# Substitutions in an antibody Fv against a Bartonella YdaU family protein

The target was a YdaU family protein from Bartonella.

Target sequence: MSNGMPWVRFYLYDWISGTNGMTLEQRGAYMTLLVLMYEKKAPLKTDFETLARACNCSQKKFAAIVEYLIKNDKLIQKDDGLWNTRVEKELKEAAFTQEQEGNYDE

Starting Fv, numbered sequentially along each chain: VH: QVQLLESGAELARPGASVKLSCKASGYTSTSIGMQWVRQRPGQGLEWIGAIDFYYGKGRYSQKFKGKATLTADTSSSTASMQLSSLASEDSAVYYCARGAFTPYYWGQGTSVTVSS VL: DIQMTQSPSSLSASLGGKVTITCKANQDIKNQLAWYQHKPGKGPRLLIYYTSILASGISSRFSGSGSGRDYSFSISNLEPEDAATYYCLQGRGYPRTFGGGTKLEIK

No binding was measured for this work; every structure and outcome is a prediction.

## Trial 1: heavy Y105F + light I53T

Heavy Y105F + light I53T ranked far worse than the parent sequence, here the starting design. Light I53 had rested against target K60, while heavy Y105 only grazed target K71. The variant could not be placed on the target with confidence. Threonine offers less hydrophobic surface to a lysine's carbon chain, a possible cause, though this trial did not separate the substitutions.

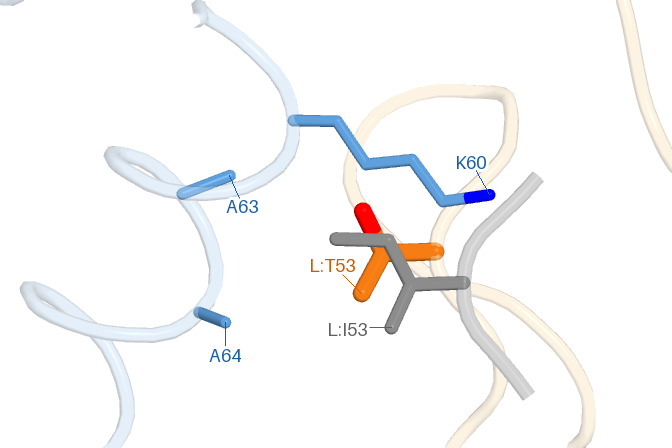
Light I53T is shown with the old side chain gray, the new one orange, and target K60, A63 and A64 blue. Each close-up shows one of several predicted models, with close polar atoms joined by dashes; the discussion ignores those that don't recur across predictions.

## Trial 2: heavy Y55E + heavy A100D

Predicted affinity was lower with heavy Y55E + heavy A100D. Heavy Y55 had lain against target I76, K78 and E88, hydrogen bonding to E88, and heavy A100 had touched target I70. No reliable pose emerged. Either new carboxylate may have been unsuitable, one beside a glutamate and the other against a hydrophobic side chain.

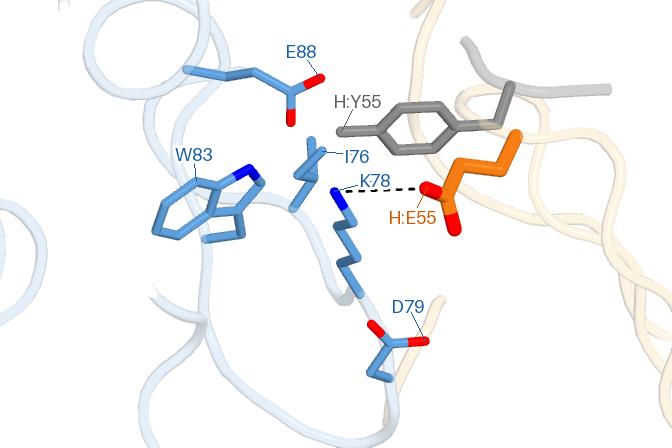
Heavy Y55E is shown with target I76, K78, D79, W83 and E88.

## Trial 3: heavy F101Y + light I53D

Heavy F101Y + light I53D gave far lower predicted affinity. Heavy F101 had nestled among target T46, V66, I70, Q77 and L82, a largely hydrophobic patch. Aspartate at light 53 could in principle have paired with target K60, but the variant's placement was uncertain. Either the added hydroxyl or the lost isoleucine packing could have been responsible.

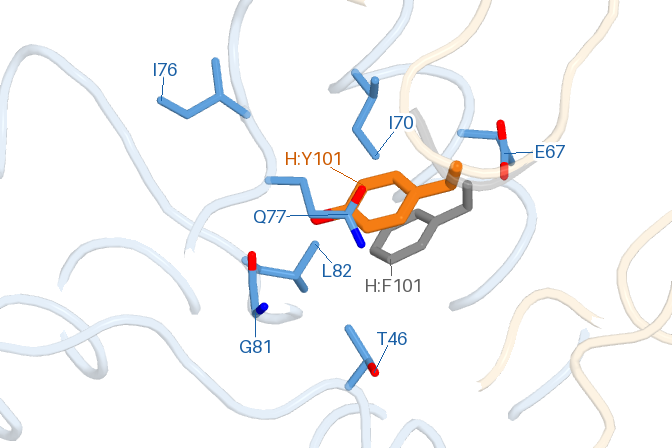
Heavy F101Y is laid onto the earlier design's pose, near target T46, I70, Q77 and L82.

## Trial 4: light R96E

Light R96E ranked far worse. The arginine had only brushed target Q77, and the variant had no dependable pose, so the contacts did not explain so large a loss. The charge reversal may have been unfavorable near the target loop carrying D79 and D80.

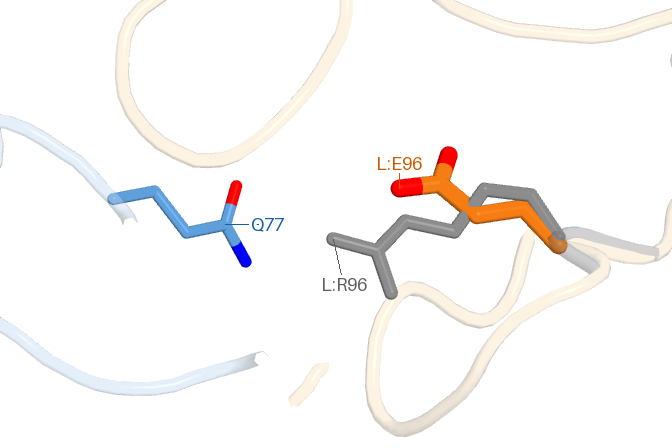
Light R96E is laid onto the earlier design's pose beside target Q77.

## Trial 5: heavy A100Q + light Y49H

With heavy A100Q + light Y49H, predicted affinity was far lower. Heavy A100 had met target I70, and the framework residue light Y49 had leaned on target E67. The new contacts could not be assigned reliably. Glutamine may have crowded a space suited to alanine, or histidine may have covered the target less well than tyrosine.

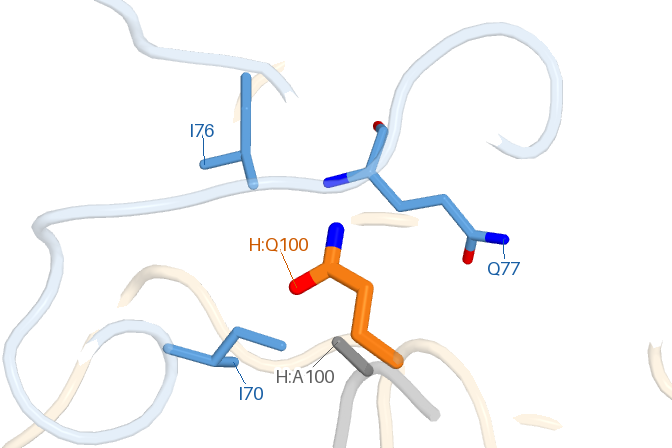
Heavy A100Q is shown with target I70, I76 and Q77.

## Trial 6: heavy Y55H

On its own, heavy Y55H ranked far worse, and no convincing complex was modelled. Histidine is aromatic but shorter and more polar than tyrosine. It probably could not both cover target I76 and K78 and reach target E88 for a hydrogen bond.

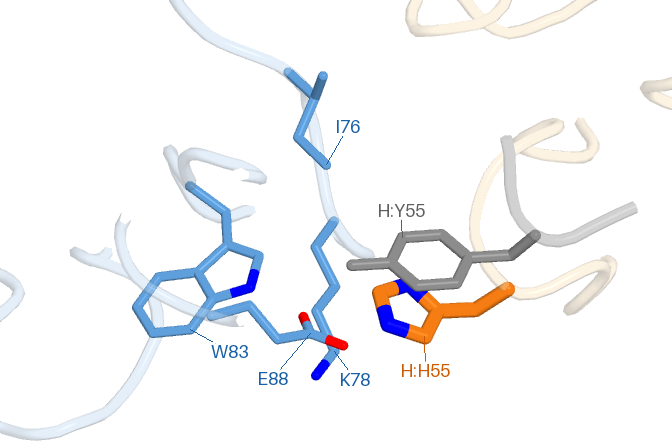
Heavy Y55H is shown with target I76, K78, W83 and E88.

## Trial 7: light Y50N

Light Y50N left predicted affinity about unchanged and was not kept. Asparagine preserved the tyrosine's contact with target F48 and hydrogen bond to Q59, but not its packing against Q59 and A63. Light I53 also lost target K60. Meanwhile, heavy S29 gained a hydrogen bond to the backbone of target I70, and heavy S31 one to target D73, which may have offset the losses.

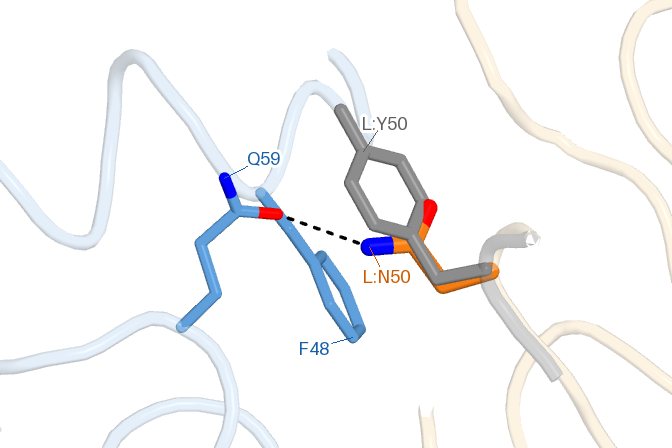
Light Y50N is shown with target F48 and Q59, the old binder laid onto the new pose.

## Trial 8: heavy Y54N + heavy K57R

Heavy Y54N + heavy K57R ranked worse than the parent sequence. Heavy Y54 had covered target I76 and T85, whereas heavy K57 scarcely reached target D79. The variant's pose was uncertain. Losing the ring seemed a likelier cause than exchanging positive side chains, but neither substitution was tested alone.

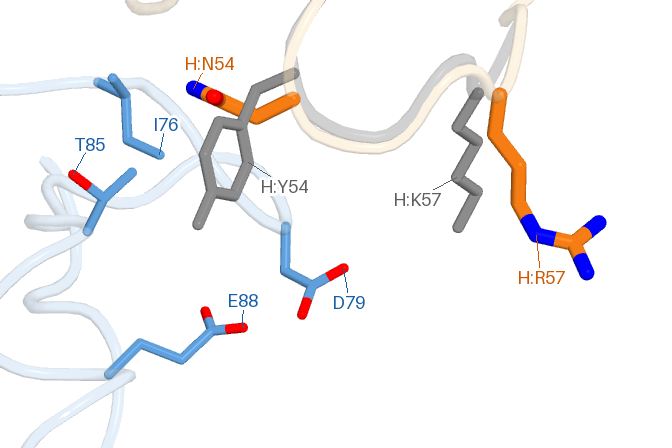
Heavy Y54N and heavy K57R are shown with target I76, D79, T85 and E88.

## Trial 9: heavy F101Q + heavy Y104H

Predicted affinity was far lower for heavy F101Q + heavy Y104H. Heavy F101 had filled the patch around target V66, I70 and L82, and heavy Y104 had lain along target E67 and K71. The variant could not be positioned confidently. Making both CDR-H3 residues smaller and more polar plausibly removed too much hydrophobic packing.

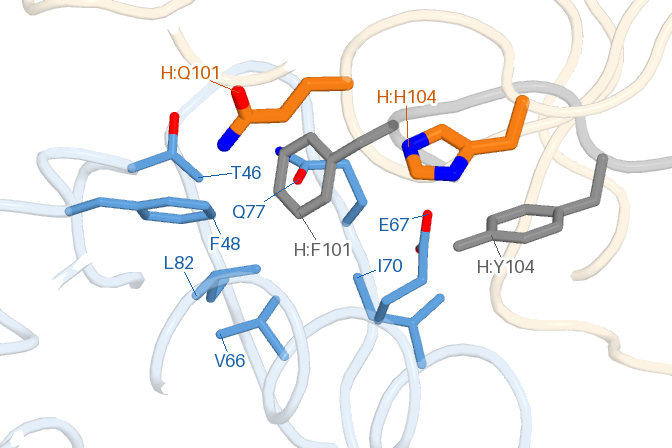
Heavy F101Q and heavy Y104H are shown with target residues including V66, E67, I70 and L82.

## Trial 10: heavy Y105F

Heavy Y105F alone ranked about the same, so the starting design remained the parent sequence. The faint contact with target K71 disappeared, while heavy S31 gained packing and a hydrogen bond with target D73. This suggested that the loss in trial 1 came from light I53T, alone or through the combination.

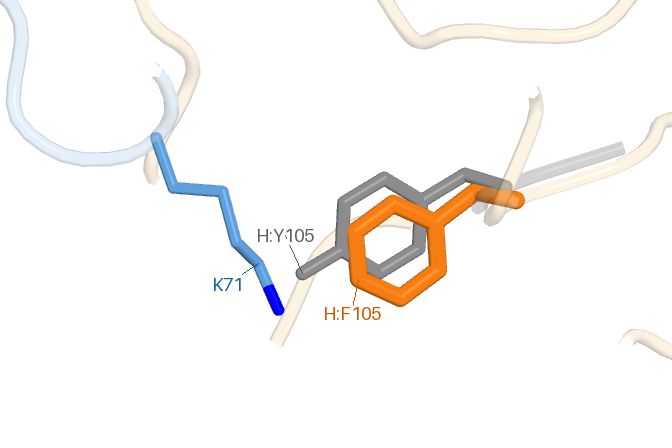
Heavy Y105F is shown beside target K71.

## Trial 11: heavy I32L + light G91S

Heavy I32L + light G91S ranked better and became the parent sequence. At heavy 32, isoleucine had touched target I70, whereas leucine met target K71. Neighboring heavy S31 gained packing and hydrogen bonds with target D73, including a backbone bond. Light 91 had no steady target contact before or after. Leucine's different branching may have helped CDR-H1 settle, though an indirect effect of the new serine was also possible.

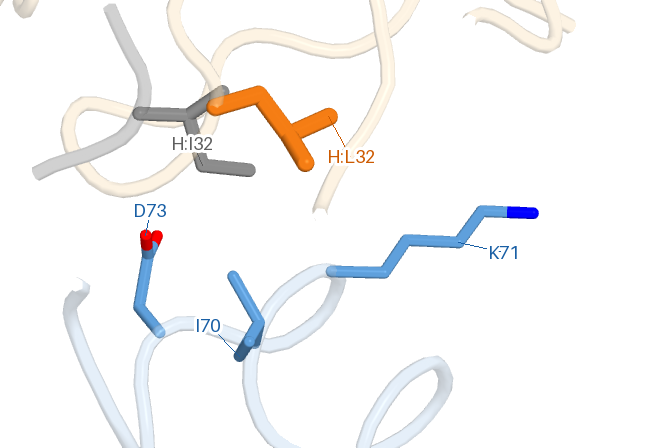
Heavy I32L is shown with target I70, K71 and D73.

## Trial 12: heavy S31V

Heavy S31V had far lower predicted affinity than the new parent sequence. The serine had fitted against target I70, D73 and I76, hydrogen bonding to D73 and the backbone of L75. Valine yielded no trustworthy pose. It lacks a hydroxyl and adds bulk, so it probably disrupted a tight polar site.

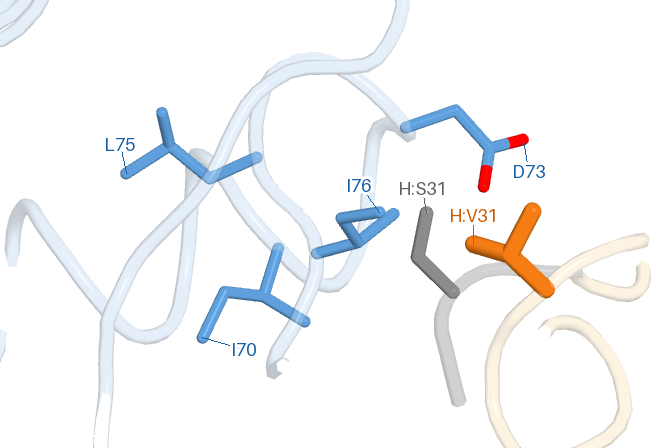
Heavy S31V is laid onto the earlier design's pose among target I70, D73, L75 and I76.

## Trial 13: heavy F101Y + heavy Y105F

The ranking hardly moved with heavy F101Y + heavy Y105F, and neither was kept. Heavy Y101 held target F48, V66, I70, Q77 and L82, but lost the phenylalanine's contact with T46 and backbone hydrogen bond to E67. Heavy F105 gave up the hydrogen bond that tyrosine made to target K71 in this parent sequence. The tolerance of tyrosine at heavy 101 pointed toward light I53D as the problem in trial 3, although the parent sequences differed.

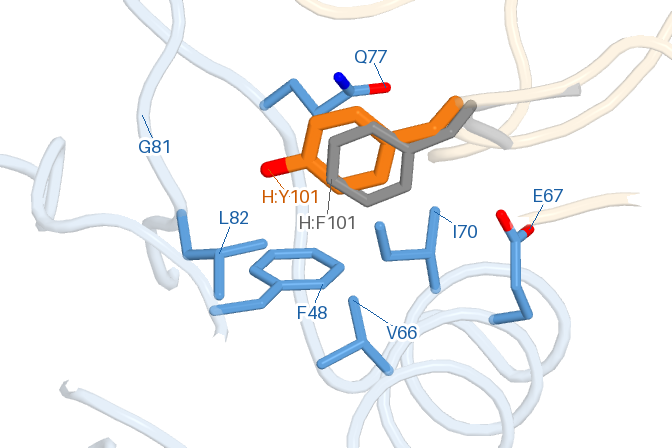
Heavy F101Y is shown with target residues including F48, V66, I70, Q77 and L82.

## Trial 14: heavy T28V + heavy F101W

Heavy T28V + heavy F101W ranked about level with the parent sequence, which was retained. Tryptophan kept the phenylalanine's packing partners and hydrogen bonded to target D80, but the backbone bond to target E67 was lost. Heavy 28 lost its marginal contact with target D73.

Elsewhere, light R96 gained a salt bridge to target D80, and heavy S29 engaged target K71 and the I70 backbone. Heavy S31, however, lost its packing against target I70 and D73 and its backbone bond to D73. These changes may have cancelled out.

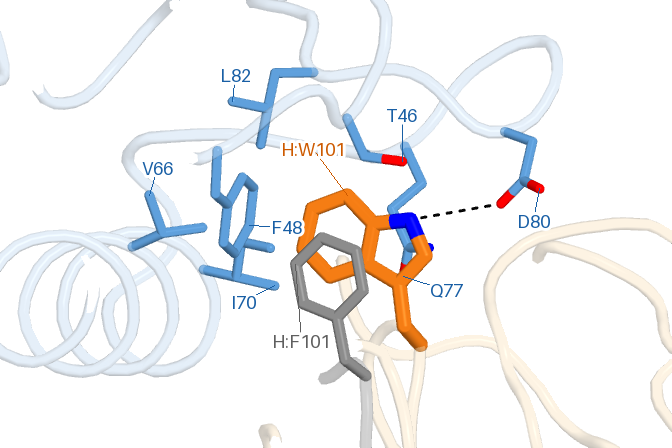
Heavy F101W is shown with target residues including F48, V66, I70, D80 and L82.

## Trial 15: light Q32F

Predicted affinity was higher with light Q32F, which was carried forward. Glutamine had only skimmed target T46, whereas phenylalanine lay against T46 and F48. Light R92 also gained a hydrogen bond to target T46. The added aromatic packing apparently helped outweigh the loss of heavy F101's backbone bond to target E67 and light Y50's contact with target K60.

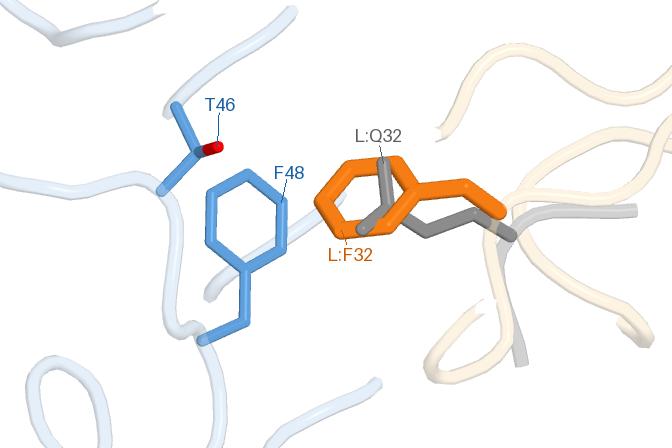
Light Q32F is shown with target T46 and F48.

## Trial 16: heavy M34Q + light A55E

Heavy M34Q + light A55E ranked better, and both were kept. Neither position touched the target steadily before or after, so the contacts did not explain the gain. Altered loop support or longer-range electrostatics may have contributed.

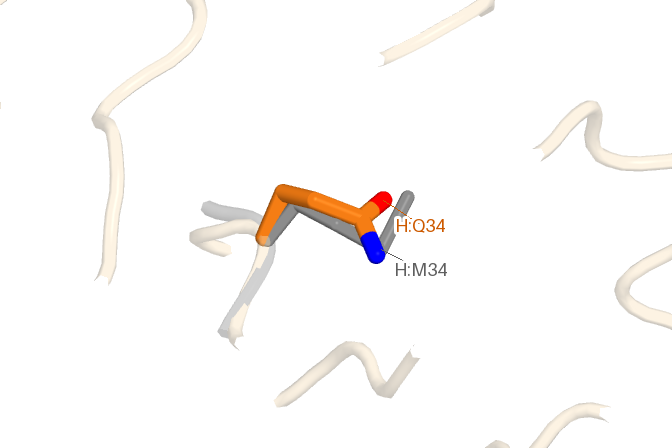
Heavy M34Q is shown with no target residue close enough to be drawn.

## The final design

The best design came from trial 16 and carried heavy I32L + M34Q and light Q32F + A55E + G91S. It ranked far better than the start, and its interface was predicted with confidence.

Final sequence: VH: QVQLLESGAELARPGASVKLSCKASGYTSTSLGQQWVRQRPGQGLEWIGAIDFYYGKGRYSQKFKGKATLTADTSSSTASMQLSSLASEDSAVYYCARGAFTPYYWGQGTSVTVSS VL: DIQMTQSPSSLSASLGGKVTITCKANQDIKNFLAWYQHKPGKGPRLLIYYTSILESGISSRFSGSGSGRDYSFSISNLEPEDAATYYCLQSRGYPRTFGGGTKLEIK

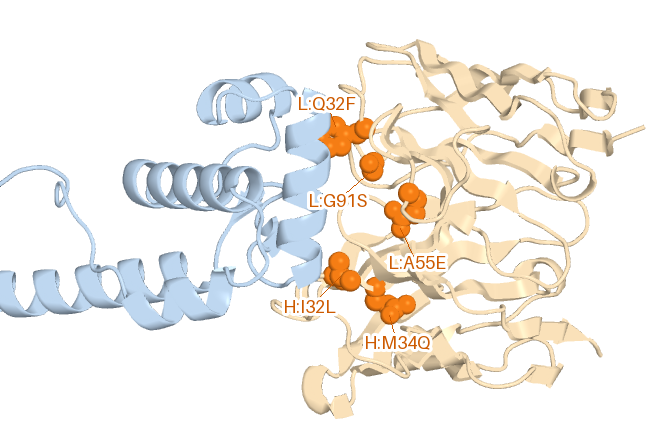
The whole final complex is shown with the target pale blue, the binder pale orange, and side chains that differ from the start as orange spheres.

## What this target wants from a binder

The predictions favored an aromatic residue at heavy 101 against target F48, V66, I70 and L82. Phenylalanine, tyrosine and tryptophan were all accommodated, and phenylalanine at light 32 extended the packing at target F48. Tyrosines at heavy 54 and 55 covered target I76, the latter also bonding to E88. Heavy Y104, light Y49 and light I53 lined the target helix from K60 to K71, while light 50 accepted either tyrosine or asparagine as a partner for target Q59.

Around target D73, the predictions favored hydrogen bonds from heavy Y27, S29, the T30 backbone and especially the small, polar S31. Heavy L32 with light S91, and heavy Q34 with light E55, were supported only as pairs.

The clearest substitutions to avoid were heavy S31V, heavy Y55H and light R96E, each of which alone gave far lower predicted affinity. Paired trials argued more tentatively against polar residues at light 53, larger polar residues at heavy 100, loss of the rings at heavy 54, 55 or 101, and histidine at heavy 104 or light 49.